# Mutating a helical minibinder against a glycosyl transferase family 1 protein

The starting design is a 68-residue minibinder with three helices, set against a glycosyl transferase family 1 domain-containing protein from Candidatus Collierbacteria (the sequence may cover just one domain).

Target: MKYILFVGTVQPRKNLVALIDAFSRTKIEKLIIVGGIGWMAQEVLRAPSRFGVQEKVIFTGRVSDLELEKLYNGALMYVQPSLTEGFGLPVLEAMQMGVPVISSDGGALSEVVGKAGTIIKLGDGFVERLARAMERVVSDKKLQNNSISMGYERVKEFTWEKTARETLSTLVG

Starting binder: SMEERLKEFRADVVKVAPLQPNPKRFLEDYIEAMKEDLEEAIKQGEKPETIEEIRLEIEILEELLAEL

In silico complex, binder last:
Amino acid sequence: MKYILFVGTVQPRKNLVALIDAFSRTKIEKLIIVGGIGWMAQEVLRAPSRFGVQEKVIFTGRVSDLELEKLYNGALMYVQPSLTEGFGLPVLEAMQMGVPVISSDGGALSEVVGKAGTIIKLGDGFVERLARAMERVVSDKKLQNNSISMGYERVKEFTWEKTARETLSTLVG
Amino acid sequence: SMEERLKEFRADVVKVAPLQPNPKRFLEDYIEAMKEDLEEAIKQGEKPETIEEIRLEIEILEELLAEL
Repeated sequence: MKYILFVGTVQPRKNLVALIDAFSRTKIEKLIIVGGIGWMAQEVLRAPSRFGVQEKVIFTGRVSDLELEKLYNGALMYVQPSLTEGFGLPVLEAMQMGVPVISSDGGALSEVVGKAGTIIKLGDGFVERLARAMERVVSDKKLQNNSISMGYERVKEFTWEKTARETLSTLVG
Repeated sequence: SMEERLKEFRADVVKVAPLQPNPKRFLEDYIEAMKEDLEEAIKQGEKPETIEEIRLEIEILEELLAEL
């Protein structure tokens, strides 16, 4: 089964209605949304029917670490469409698992992703740009392989930057 | 109205839950997450009508789970 993956709590700032809309414009088989479904999720739950993809969108709820690892390993791509994120841990996890990443530029996401994924600017036309990026990633094997390779390197860079910052803080501290 | 929103909430869940690979697990996780949201809403001092709506939504989910 070929699918797009999202991991995170279902809430408005994750921009999942836009993700489902963009997905509905592609020929990709499934969209899997992993995470707890909270009080403000109703528009997200309506979106698959609204866009005619109700049998293609799966809301798993919370899953075990082992199940999550399997979901990353089987994903065509990981998409983080959030309006804002502080850290974006699922993006780094996708990179670590060798999964191509498409992300918005919300909050810290541009910095976390760097050159290792596709960044889609929020604002007018976001849904169309996101859908086109999804189709490009699924159809372009060279892009997939390059994104995967750069993702592995980005994870190393990120952890080195954190380690160096923590070491400096301890020395001057 | 709250009554209309609760009716729509139920209809949305009835439509979505059977499409999931494990409808029982879907509802169980949803209920657990909603109970956490209820606790946070009370802690944050949300309006009484907001807290009541969350409680009633949890009841709807529990009823739907029991029907499985």

The binder's helix 1 lies along the target helix carrying Gln42, Leu45 and Arg46, and the following loop meets the target strand at Ile58 and Phe59. Helix 2 covers the target's Gly36 and Ile37 and presents acidic side chains near its Arg62. Helices 2 and 3 both touch the target's Trp39.

All structures here, and all calls on whether binding rises, falls or holds, come from computation rather than measurement. Each step mutates the best design so far, called the reference, and is compared with it.

## Step 1: Leu19Ser

The binder's Leu19, at the end of helix 1, rests against the target's Gln54. What Leu19Ser does, basically, is cut predicted binding sharply. The variant has no reliable pose to inspect, but a small, polar serine probably cannot replace the nonpolar surface of leucine.

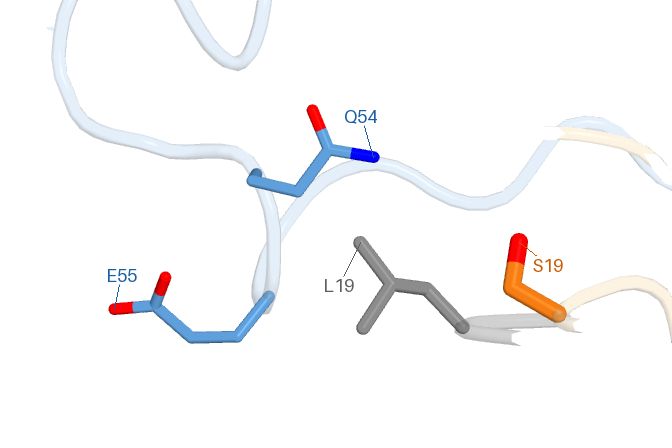
Leu19Ser near the target's Gln54 and Glu55, with the old side chain gray, the new one orange and target residues blue. Dashes in these pictures mark polar contacts in a single prediction; the text follows the consensus of the predictions, so the two can differ.

## Step 2: Tyr30Phe

Tyr30 in helix 2 lies against the target's Ile37 and Leu45. For Tyr30Phe, the predicted consequence is much worse binding, with no dependable placement on the target. Only the hydroxyl is removed, so it seems to matter, although the nonpolar contacts don't explain why.

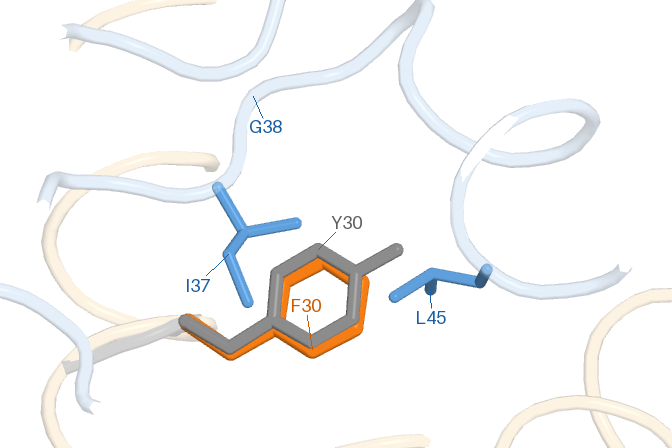
Tyr30Phe overlaid on the earlier pose, with the target's Ile37, Gly38 and Leu45.

## Step 3: Glu8Leu

Glu8 in helix 1 forms a salt bridge with the target's Arg46. Run the check on Glu8Leu and predicted affinity is far down. The pose is uncertain, but a greasy side chain is plausibly a poor neighbor for arginine at this edge of the interface.

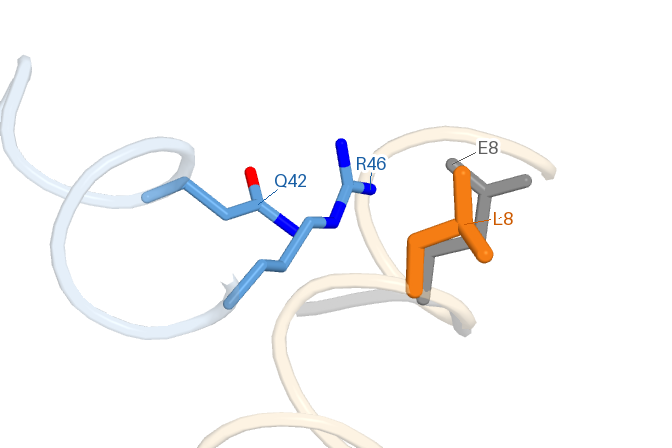
Glu8Leu overlaid on the earlier pose, with the target's Gln42 and Arg46.

## Step 4: Asp29Asn

Asp29 in helix 2 hydrogen-bonds to the backbone of the target's Arg62. What Asp29Asn does is leave predicted binding about where it was. Asparagine keeps that bond, adds one to the target's Thr60 backbone and contacts its Gly61, while the binder's Arg25 loses its bond to the Arg62 backbone. Gains and losses may cancel, and the reference keeps aspartate.

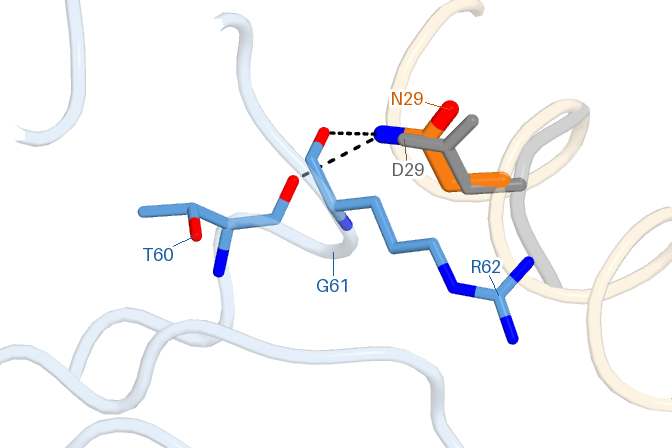
Asp29Asn with the target's Thr60, Gly61 and Arg62.

## Step 5: Glu36Leu

Farther along helix 2, Glu36 makes a salt bridge with the target's Arg62. With Glu36Leu, the consequence is that modelled binding worsens greatly, and no convincing complex emerges. Leucine can neither pair with the charge nor accept a side-chain hydrogen bond, which likely accounts for the loss.

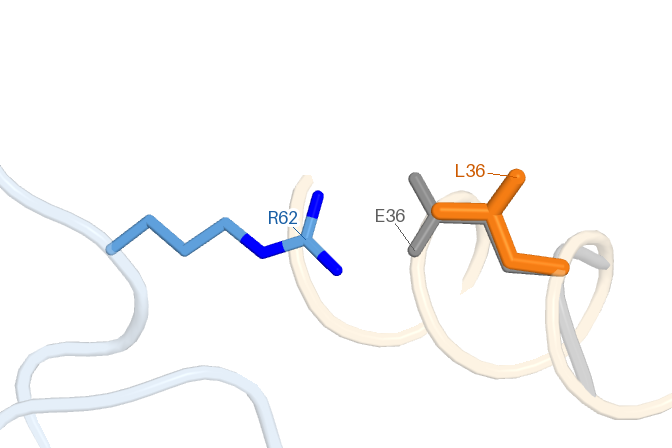
Glu36Leu overlaid on the earlier pose, with the target's Arg62.

## Step 6: Leu19Ser and Tyr30Phe

These mutations together alter the residue touching the target's Gln54 and the one touching its Ile37 and Leu45. The affinity prediction for the pair reads sharply down, again without a trustworthy pose. Each does similar damage alone, and neither rescues the other.

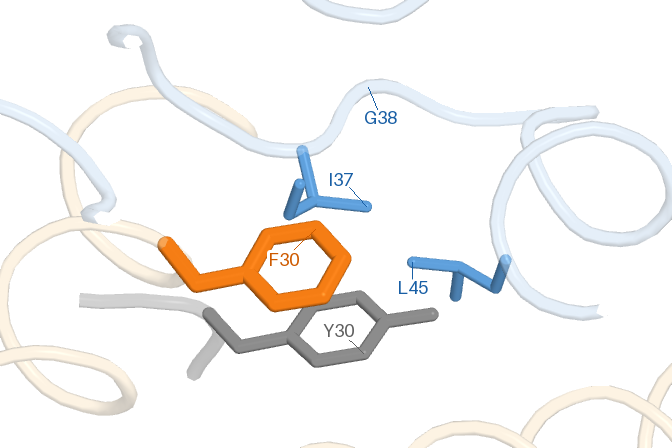
Tyr30Phe in the double mutant, with the target's Ile37, Gly38 and Leu45.

## Step 7: Glu32Asp

Glu32 in helix 2 only grazes the target's Arg62. What Glu32Asp does is reduce predicted binding, leaving the pose in doubt. The charge is unchanged, and so faint a contact explains little. Aspartate's poor fit in the middle of a helix may contribute.

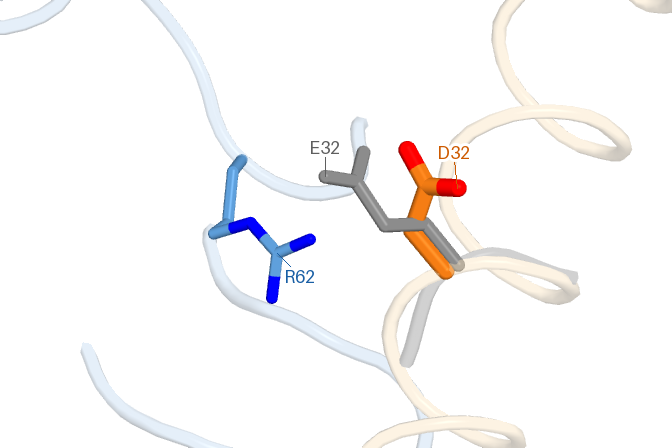
Glu32Asp with the target's Arg62.

## Step 8: Tyr30Met

Tyr30Met puts a flexible, nonpolar chain where the ring meets the target's Ile37 and Leu45. The computed result is that binding worsens, though less than with phenylalanine. There is no firm pose, but hydrophobicity alone is apparently not enough here.

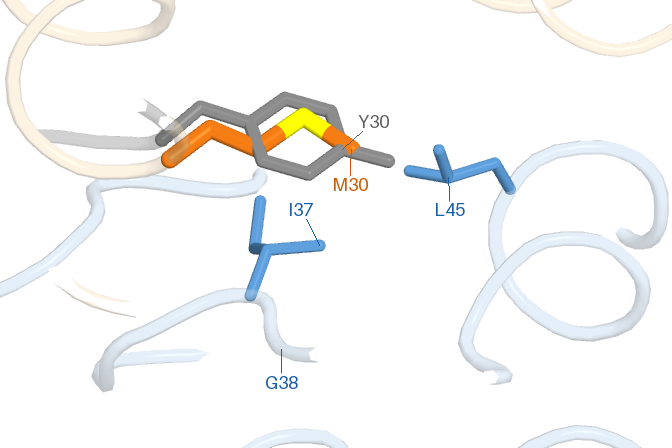
Tyr30Met with the target's Ile37, Gly38 and Leu45.

## Step 9: Asp12Gly

Asp12 in helix 1 hydrogen-bonds to the target's Gln42 and lies against its Arg46, forming a salt bridge. For Asp12Gly, predicted affinity points steeply down, and the binder cannot be placed with confidence. Glycine leaves no side chain to meet the target and tends to loosen helices, either of which could be responsible.

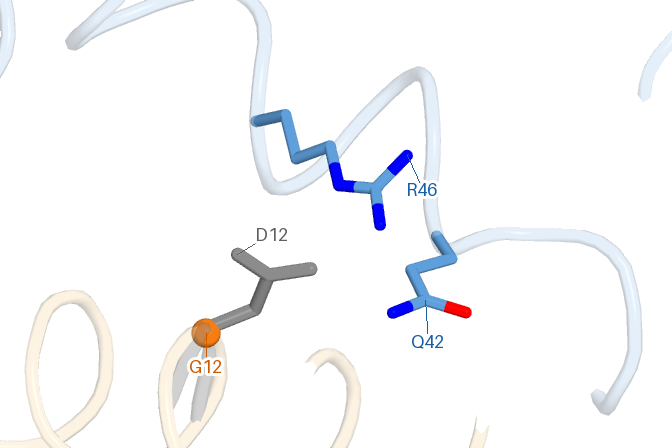
Asp12Gly overlaid on the earlier pose, with the target's Gln42 and Arg46.

## Step 10: Phe9Arg and Glu32Lys

Phe9 in helix 1 leans on the target's Gln42, and Glu32 sits just within reach of its Arg62. What this pair does is lower predicted binding, with no settled pose. Both add positive charge facing a site that already has arginines, and one removes an aromatic ring, but their effects can't be separated. The starting design remains the reference.

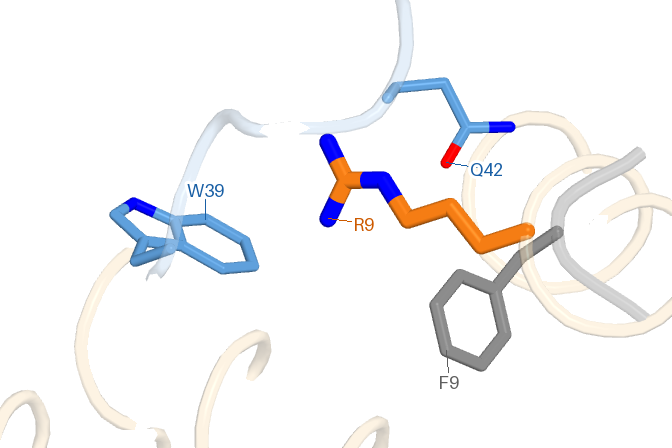
Phe9Arg in the double mutant, with the target's Trp39 and Gln42.

## Step 11: Asp12Thr and Glu57Trp

Asp12 engages the target's Gln42 and Arg46, while Glu57 in helix 3 just brushes its Trp39. Here the predicted consequence is that binding improves greatly, and the double mutant becomes the reference.

Thr12 stays against Arg46 but gives up the salt bridge and the Gln42 hydrogen bond. Trp57 settles onto the target's Trp39 and Gln42. Elsewhere in the binder, Asp29 gains a salt bridge to the target's Arg62, Glu53 contacts Trp39, and Arg25 loses its bond to the Arg62 backbone. Neither mutation can be credited alone, but position 12 evidently need not be acidic in this combination.

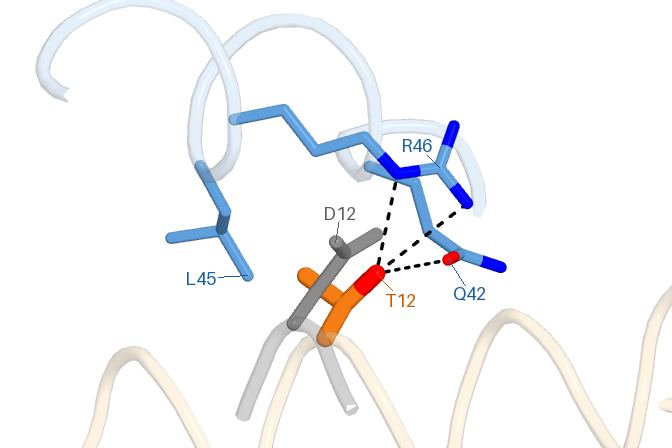
Asp12Thr in the double mutant, with the target's Gln42, Leu45 and Arg46.

## Step 12: Ala33Gln

Ala33 in helix 2 sits against the target's Gly36. The check on Ala33Gln shows predicted affinity up, so it is carried forward. Glutamine keeps the Gly36 contact and reaches the target's Ile37, while the binder's Glu53 comes off Trp39. The longer side chain probably covers more of this glycine-rich loop.

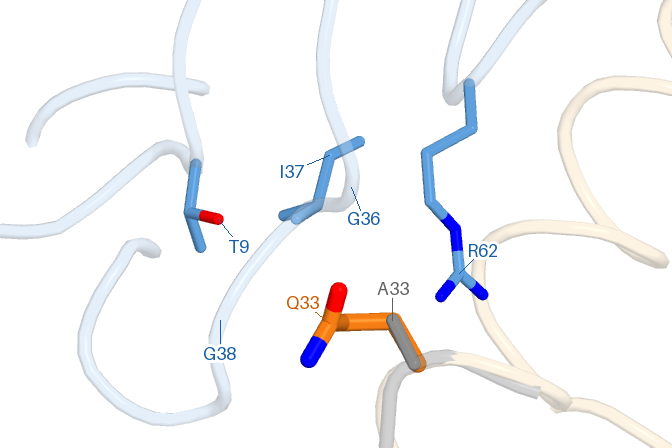
Ala33Gln with the target's Thr9, Gly36, Ile37, Gly38 and Arg62.

## Step 13: Glu32Ser

In the current reference, Glu32 forms a salt bridge with the target's Arg62. What Glu32Ser does, basically, is leave expected binding unchanged. Serine hydrogen-bonds to Arg62 instead, perhaps enough with the binder's Asp29 and Glu36 supplying charge nearby. Since serine is also short, length alone seems unlikely to explain the aspartate result, though the background differs. Glutamate stays.

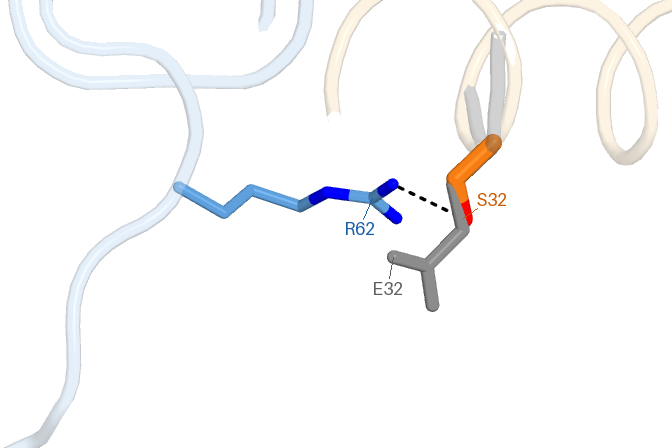
Glu32Ser with the target's Arg62.

## Step 14: Leu19Ser on the updated reference

Leu19 still rests on the target's Gln54. The consequence of Leu19Ser in this background is much weaker predicted binding. Serine does touch Gln54, and the binder's Lys15 gains a hydrogen bond to the target's Ser49, plus packing and a backbone hydrogen bond with Gln54. These additions apparently don't make up for leucine's bulk.

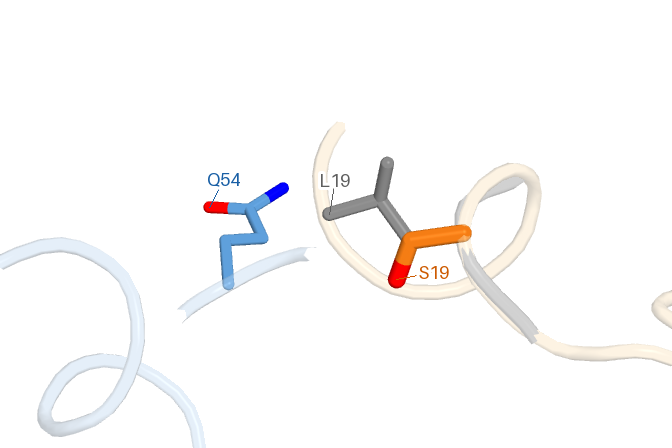
Leu19Ser with the target's Gln54.

## Step 15: Trp57Gln

Trp57 in helix 3 lies against the target's Trp39 and Gln42. For Trp57Gln, predicted affinity goes up, making this the new reference. Glutamine hardly reaches either residue, so the contacts don't explain the gain. The large ring is dispensable, and the step 11 benefit may instead come from Thr12, from removing the charge at 57, or both.

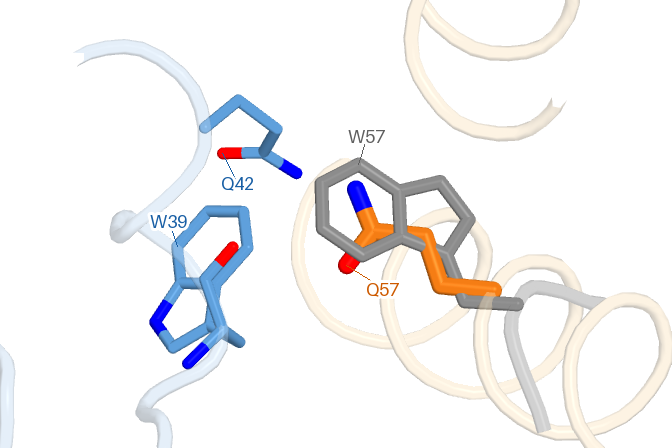
Trp57Gln with the target's Trp39 and Gln42.

## Step 16: Glu8Asp

Glu8 now makes only glancing contact with the target's Arg46. What Glu8Asp does is preserve predicted binding, and the reference is unchanged. Aspartate is similarly marginal. Taken with the earlier leucine result, this suggests that polar or acidic character matters more here than a particular salt bridge.

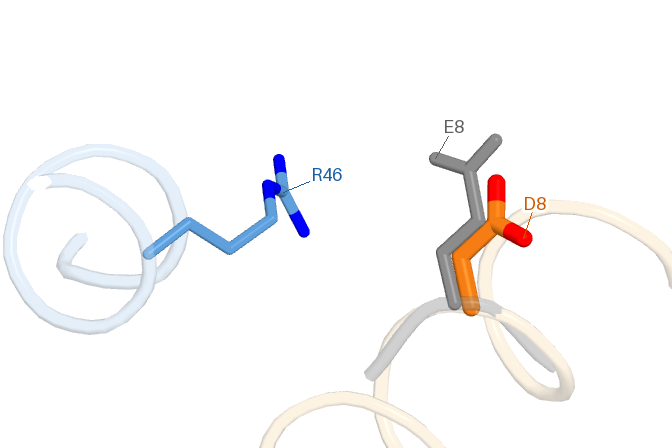
Glu8Asp with the target's Arg46.

## Step 17: Tyr30Glu

Tyr30 still covers the target's Ile37 and Leu45. With Tyr30Glu, the computed consequence is far worse binding and no reliable pose. Burying a charge against these nonpolar residues is probably costly. Phenylalanine and methionine also lose ground, so the site seems to favor tyrosine's ring and hydroxyl together.

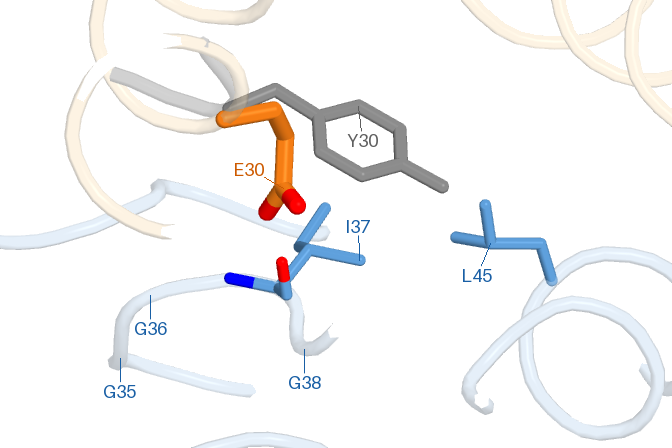
Tyr30Glu overlaid on the earlier pose, with the target's Gly35, Gly36, Ile37, Gly38 and Leu45.

## Step 18: Phe26Leu

Phe26 in helix 2 nestles against the target's Ile37 and Phe59. On Phe26Leu, the affinity prediction comes back far down. Leucine touches the same residues, but probably fills the space less well than a broad aromatic ring does. The reference keeps phenylalanine.

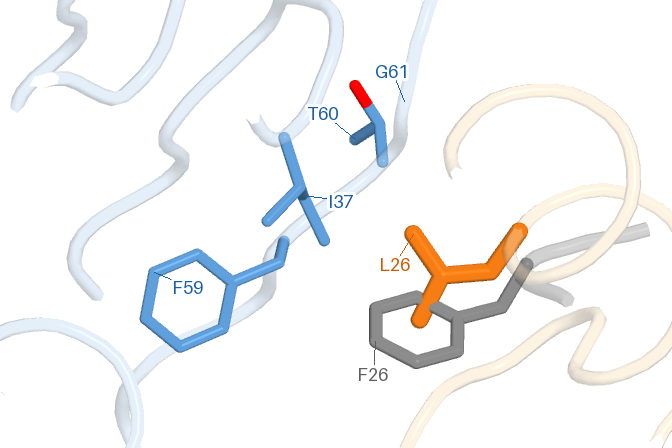
Phe26Leu with the target's Ile37, Phe59, Thr60 and Gly61.

## The resulting design

The best design is the step 15 reference, which differs from the start by Asp12Thr, Ala33Gln and Glu57Gln. It is predicted to bind far better than the start, and its interface is modelled with confidence.

Final binder: SMEERLKEFRATVVKVAPLQPNPKRFLEDYIEQMKEDLEEAIKQGEKPETIEEIRLQIEILEELLAEL

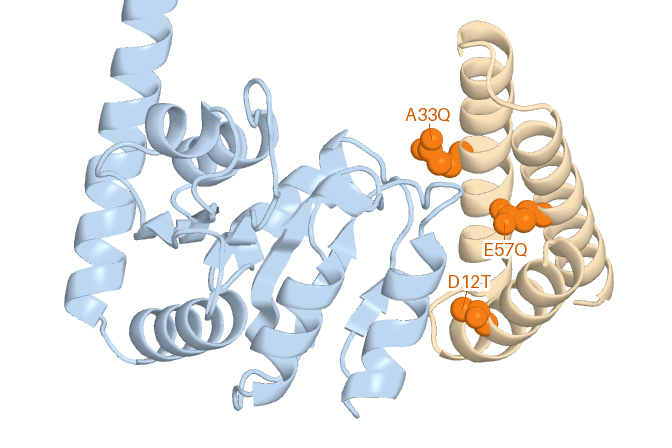
The whole final complex, with the target pale blue, the binder pale orange and side chains that differ from the start as orange spheres.

## What this target wants from a binder

The predictions favor aromatic cover for the target's Ile37, Leu45 and Phe59, supplied by the binder's Phe26 and Tyr30, hydroxyl included. They also favor bulky, nonpolar Leu19 against the target's Gln54, and Gln33 reaching across its Gly36 and Ile37.

Around the target's Arg62, they favor an acid at binder position 36, while 29 tolerates asparagine and 32 tolerates serine. Near the target's Arg46, either acid works at position 8. The best design has Thr12, which contacts the target's Leu45 and hydrogen-bonds to Arg46, though that mutation is never tested alone. At 57, glutamine is favored over tryptophan.

Other binder contacts persist without being mutated. Met34, Asp37, Thr50 and Ile54 surround the target's Trp39, with Asp37 bonding to its backbone. Val16 meets the target's Leu45, Gln20 bonds to its Phe59 backbone, and Pro21 touches its Ile58.

The predictions argue against serine at 19, leucine at 8, 26 or 36, glycine at 12, aspartate at 32, any tested replacement of Tyr30, and Phe9Arg combined with Glu32Lys. They favor side chains that suit their neighbors, and extra contacts alone are a poor guide to that fit.